Side-chain substitutions in a minibinder against chorismate mutase

The target is chorismate mutase from Gammaproteobacteria.

Target sequence: MRNVFLLLICLFMSHSSFAANYAEDTFQAINERLSYMKDVALFKAQKGAPVEDVERERVVLDKAKEEAAGHGVDPTSVSDFFSAQISAAKAIQFRYRADWLSDADALKQSARDLQAEVRPALLKLGDAIIIAIADKLKNEGPFTDAERDLFNDTLTIENLSQRDKDMIFQALKQIRLQQ

Starting binder sequence: QDLLDYDIFKEIEQRIRNGGLKDDPQAQAIIKDIRQKFENYFGKHRYYDDDDRDILERIAQRLDELEQRRAFAK

Predicted complex (target, then binder):
Amino acid sequence: MRNVFLLLICLFMSHSSFAANYAEDTFQAINERLSYMKDVALFKAQKGAPVEDVERERVVLDKAKEEAAGHGVDPTSVSDFFSAQISAAKAIQFRYRADWLSDADALKQSARDLQAEVRPALLKLGDAIIIAIADKLKNEGPFTDAERDLFNDTLTIENLSQRDKDMIFQALKQIRLQQ
Amino acid sequence: QDLLDYDIFKEIEQRIRNGGLKDDPQAQAIIKDIRQKFENYFGKHRYYDDDDRDILERIAQRLDELEQRRAFAK
Repeated sequence: MRNVFLLLICLFMSHSSFAANYAEDTFQAINERLSYMKDVALFKAQKGAPVEDVERERVVLDKAKEEAAGHGVDPTSVSDFFSAQISAAKAIQFRYRADWLSDADALKQSARDLQAEVRPALLKLGDAIIIAIADKLKNEGPFTDAERDLFNDTLTIENLSQRDKDMIFQALKQIRLQQ
Repeated sequence: QDLLDYDIFKEIEQRIRNGGLKDDPQAQAIIKDIRQKFENYFGKHRYYDDDDRDILERIAQRLDELEQRRAFAK
């Protein structure tokens, strides 16, 4: 009885020394990247710029595929995931812009500088997401429905719909390591 | 259903033009942005996103709120 208990404590302590939760790290990075969409929407509203930027979206997707390959992730398998993120990001921005039609004071909020602060953060987080995905796949295998509740609990950004979250999570499950 | 969503968009444009928002730069920017999405869709066979319908309905709801405020303040 005592020896079995000590074995269980040692197994717990060894398991506890793996403090990182790879799936949670991935979900937190996705949520943080989406958290900048309010700032992006506000900056665009104050400048009269369009939400949609098709050329930039294409650049983001192409870069994500290259970064995936650089980390041993199948670049074809990430396309739906980054497309779903781009679609969710645009939806959040449009929902804010629509809400602000009836809230004249909302546009008086300060916005962080898009070029100097926000875009560099978005690029860094894009890379962090790919790295976190690669680490998850290498250590634990693909995302499965076992992580769905944690995903839904971690993605809490205002104006992110359940449909947006479902599309992102379904695409996460498609991501594979390169052979 | 794309033609139905386009009809909804045209109705929203008319509400903005006929209401108090015709000179509102935010209303004009959203309409321009959504119009460009429809033009890109028809001209390039771009995928139509179901989020566009949600966004159009949300705009209509905010217009309803503004119209109610104007009626109440009368």

Every structure and every effect on binding described here is a computational prediction, not a measurement.

The first variant is I30L, which is predicted to strengthen binding. On the binder's second helix, I30 rests against target R97 and L101. Leucine keeps both contacts and also reaches target F94, so its shape probably suits this largely hydrophobic patch better. I30L is carried forward.

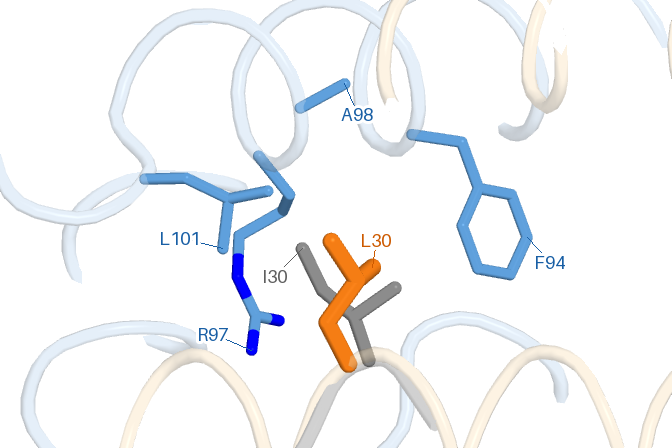
I30L beside target F94, R97, A98 and L101, with the old side chain in gray, the new one in orange and target residues in blue. These views use one predicted model apiece and draw its polar contacts as dashes; the description keeps to bonds found in a majority of the models.

The Y41R/D51A/R58H variant's computed affinity improves over the best design so far. On the binder's third helix, R58 forms a salt bridge with target D99 but lies near the likewise positive target R95. H58 instead hydrogen-bonds to that aspartate and to the arginine's backbone. D51A gives up a salt bridge with target R95 but removes a negative charge near target D164, while binder position 41 makes no lasting contact either way. Reduced repulsion may explain the gain, though no single substitution can be credited. All three are kept.

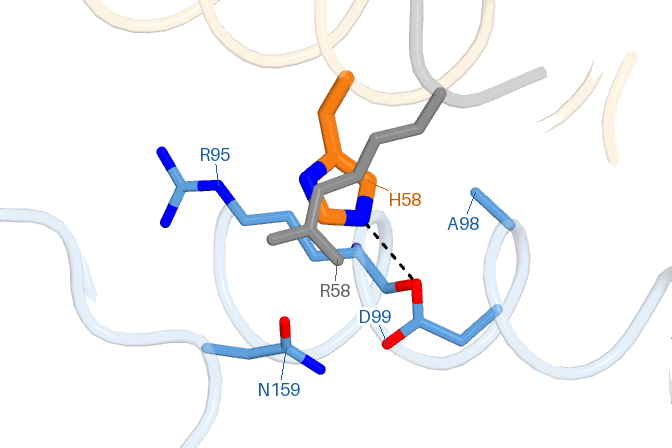
R58H with target R95, A98, D99 and N159.

Within the binder, the D24H change is expected to leave affinity about the same. This loop residue goes from grazing target L101 to hydrogen-bonding with its backbone, perhaps gaining little over a bond to water. D24 stays.

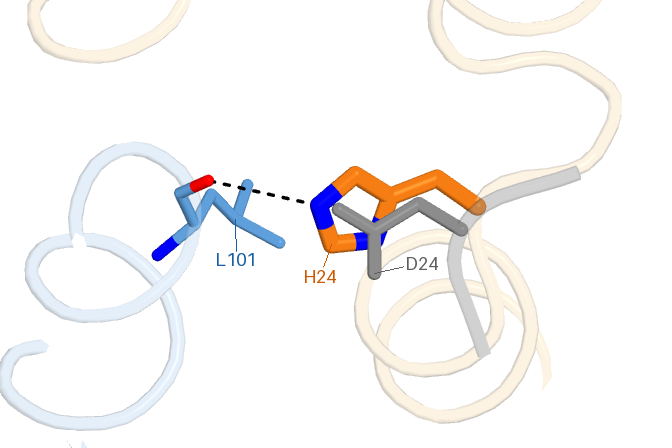
D24H with target L101.

The prediction is that A51V/I59E greatly weakens binding. Binder I59 lies against target A98, and A51 brushes target S87 and A91. Neither replacement holds a contact, and the binder shifts, bringing its D5, D7 and I8 onto the target. A charge at a nonpolar contact is a plausible cause, although the valine may contribute. The pair is dropped.

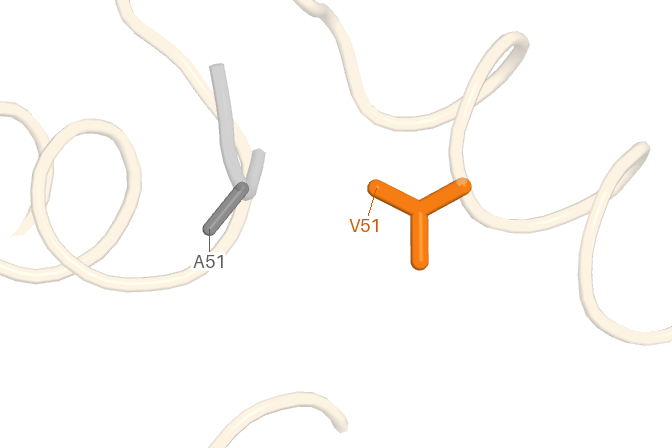
A51V, with the old binder laid onto the new pose and no target residue near enough to draw.

In silico, the Q26L/Y47Q/H58F variant's predicted affinity declines relative to the best design so far. Binder L26 adds a contact with target W100, but Q47 loses the tyrosine's packing against target E52 and V54 and its hydrogen bonds to target E57 and K90. Binder F58 lies against target R95, A98 and D99 without histidine's hydrogen bonds. The added hydrophobic contact apparently cannot repay these losses, and the variant is set aside.

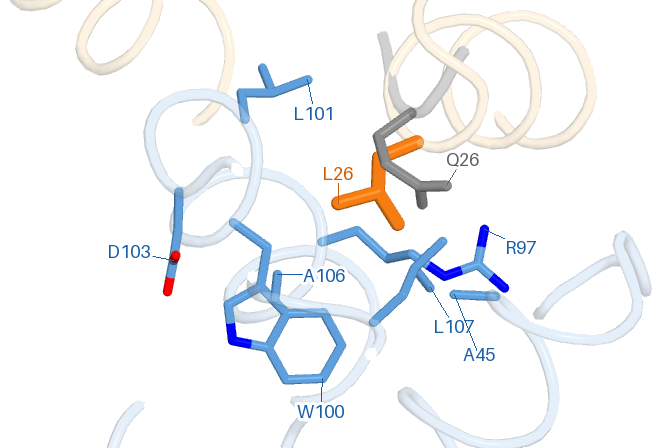
Q26L among target residues including A45, W100 and L107.

The binder's Q26E/A27G change sharply decreases its modelled affinity. Both positions keep their contacts, 26 with target L107 and 27 faintly with target L101, yet the distant binder Y47 loses its hydrogen bonds. The local contacts do not explain the drop, though glycine may loosen the second helix. Neither substitution is kept.

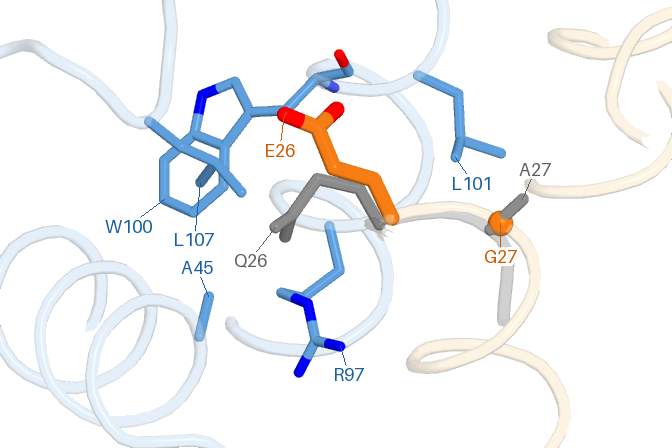
Q26E and A27G with target A45, R97, W100, L101 and L107.

N40D/Y47M/L66Y is predicted to weaken binding severely. Binder N40 hydrogen-bonds to target E52, whereas aspartate confronts that glutamate with a like charge. M47 loses the tyrosine's contacts, and Y66 meets target S102 just as leucine does. The damage probably centers on the area around target E52 and V54, and the variant is discarded.

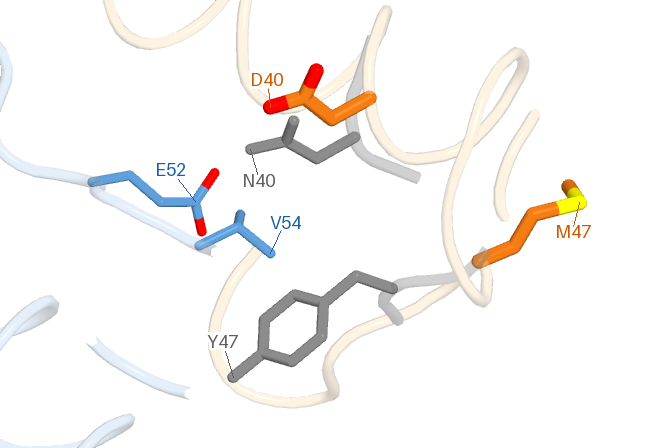
Y47M and N40D near target E52 and V54, with the old binder laid onto the new pose.

The L30W/D49N variant's computed affinity falls far below that of the best design so far. W30 touches the same target residues as leucine, but nearby binder D33 loses a salt bridge with target R97 and binder I34 leaves target F94, suggesting crowding. In the binder's loop, N49 loses the aspartate's salt bridge with target K90 and hydrogen bond to target S87. Either substitution could be responsible, and both are dropped.

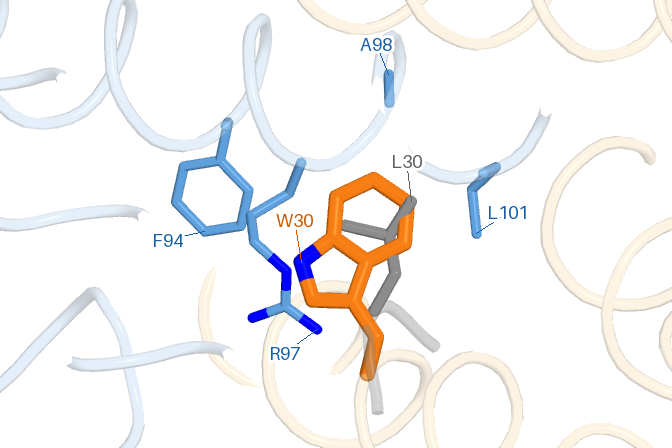
L30W with target F94, R97, A98 and L101.

Within the binder, the D54G/R69E change increases predicted affinity. D54 pairs with target R95 but sits near the negative target D164, and glycine removes both interactions. R69 only skims target S102, and E69 has no stable partner. Meanwhile, binder R62 trades its salt bridge with target D99 for hydrogen bonds to the target backbone. The third helix may settle more comfortably, though the two effects cannot be separated. Both substitutions are carried forward.

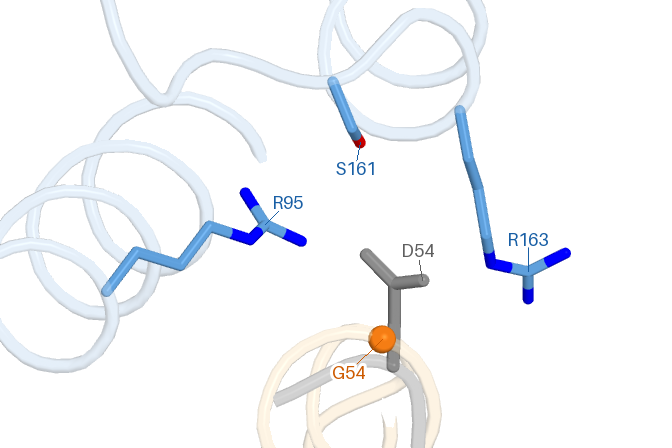
D54G with target R95, S161 and R163.

On this new background, the prediction is that D24H leaves binding essentially unchanged. Binder D24 now hydrogen-bonds to the backbone of target S102, and histidine bonds to that of target L101 instead. The exchange looks even, and D24 again stays.

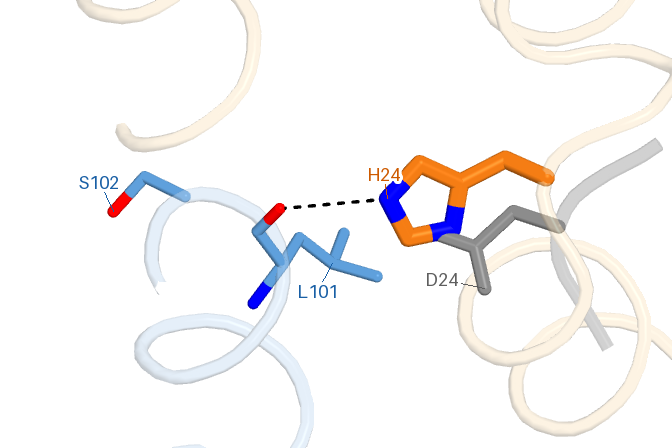
D24H with target L101 and S102.

In silico, the R35G/R62K variant's expected affinity is on par with the best design so far. Binder position 35 has no lasting target contact before or after. K62 still lies against target A98 and D99 but lacks arginine's hydrogen bonds to the backbone, which suggests that those bonds are dispensable. The variant is not adopted.

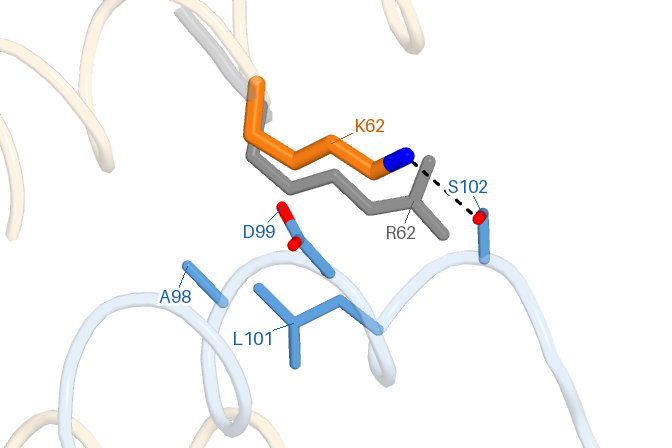
R62K with target A98, D99, L101 and S102.

The binder's D33W/D49Y change greatly decreases its computed affinity. D33 fits against target P50 and F94, bonds to the backbone of target V51 and pairs with target R97. Tryptophan retains only the F94 contact, adding a hydrogen bond to target E52. Binder Y49 loses the links to target S87 and K90. Both sites seem to prefer a small acidic residue to a large ring, and the aspartates stay.

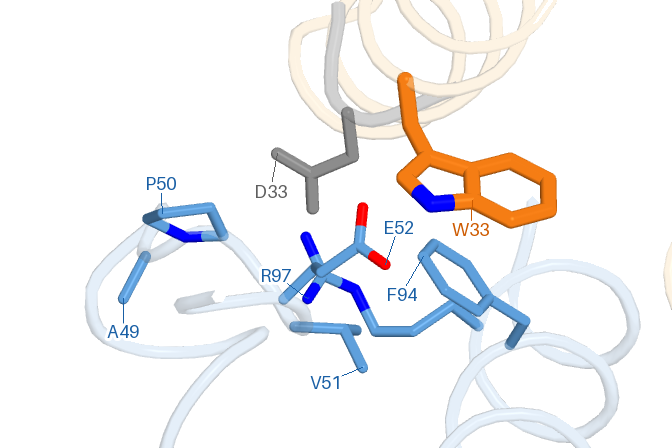
D33W among target residues including P50, V51, E52, F94 and R97.

D33E/L63E is predicted to make binding far weaker. The binder can no longer be placed reliably on the target, so there are no new contacts to interpret. Glutamate may be too long for the niche of binder D33, or a charge replacing binder L63, which only grazes target L101, may disturb the binder's fold. The pair is rejected.

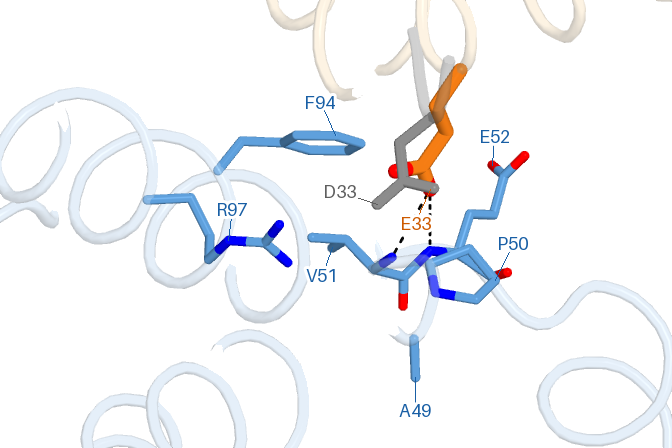
D33E with target residues including P50, V51, F94 and R97.

The A27F variant's modelled affinity drops far below that of the best design so far. Binder A27 scarcely reaches target L101, whereas phenylalanine presses against it, and little else changes. The contacts do not account for so large a loss, though the ring may be too bulky for this spot. A27 stays.

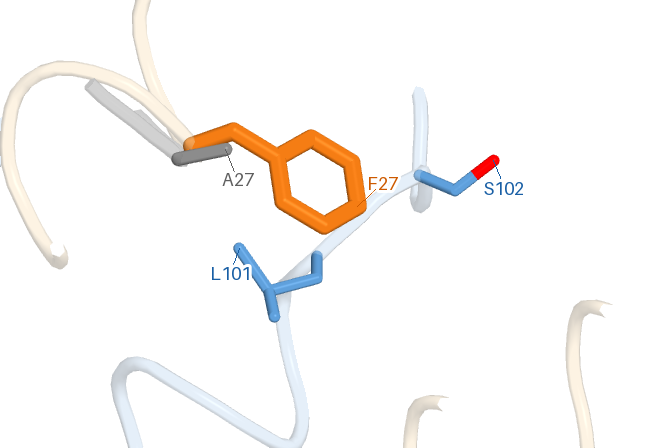
A27F with target L101 and S102.

Within the binder, the A51D change does not appreciably alter predicted affinity. In place of alanine's light contacts, the restored aspartate forms salt bridges with target R95 and R163 but again sits near target D164, so attraction and repulsion may cancel. On this background at least, either residue serves, and A51 is retained.

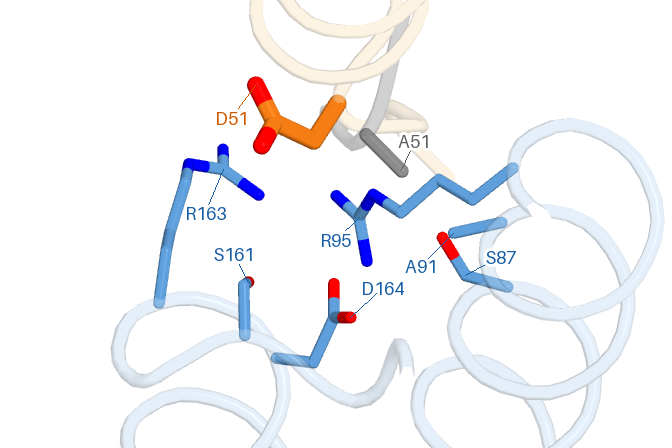
A51D among target residues including R95, R163 and D164.

The prediction is that L4A/I34L/K37A weakens binding greatly. Binder position 4 makes no stable contact, and L34 meets target F94 as isoleucine does. A37 loses the lysine's salt bridge with target E52 and its packing against target F94. That is the likeliest cause, even though binder R41 takes over the salt bridge, but the other substitutions may contribute. None is kept.

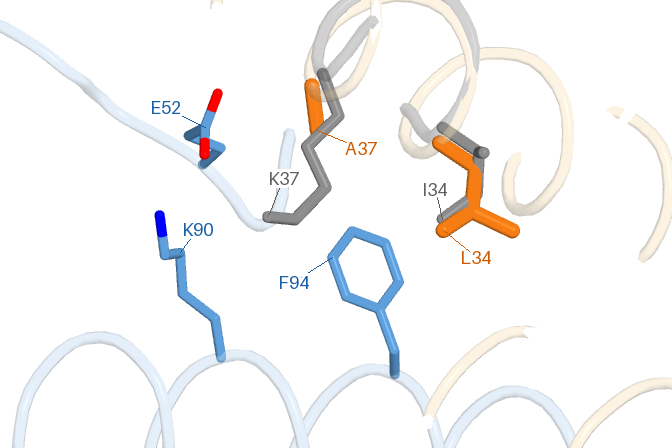
K37A and I34L with target E52, K90 and F94.

The best design overall carries I30L/Y41R/D51A/D54G/R58H/R69E. Its interface is modelled with confidence, and it is predicted to bind far better than the starting design.

Final binder sequence: QDLLDYDIFKEIEQRIRNGGLKDDPQAQALIKDIRQKFENRFGKHRYYDDADRGILEHIAQRLDELEQERAFAK

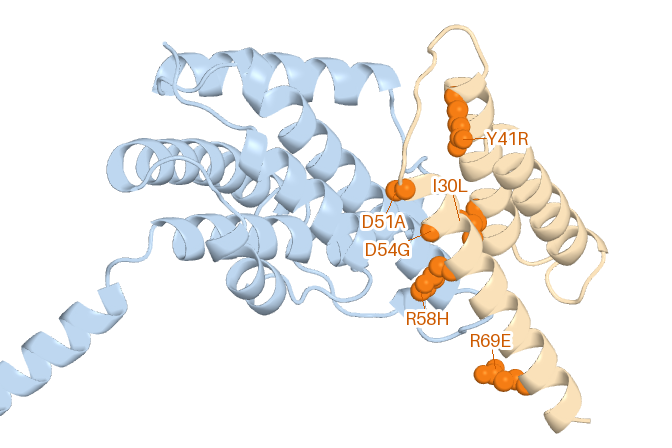
The final complex, with the target in pale blue, the binder in pale orange and side chains that differ from the start as orange spheres.

Against this target, the predictions favor medium-sized aliphatic side chains over the patch formed by target F94, A98 and L101, supplied by binder L30, I34, I55 and L66. Around them they favor well-matched polar groups: binder D33 for target V51 and R97, binder K37 and N40 for target E52, binder Y47 for target V54 and E57, and binder D49 for target S87 and K90. Facing the mixed charges of target R95, D99 and D164, the best design uses a hydrogen-bonding histidine at binder position 58 and glycine at 54. Many of these preferences are inferred from grouped substitutions and remain tentative.

Binder positions 24, 51 and 62 tolerate some variation. The predictions argue against large rings at binder positions 27, 30 and 33, glutamate in place of binder I59 or L63, and stripping the loop of Y47 or D49. An added contact alone does not ensure better predicted binding, because the side chain must also suit the space and charges around it.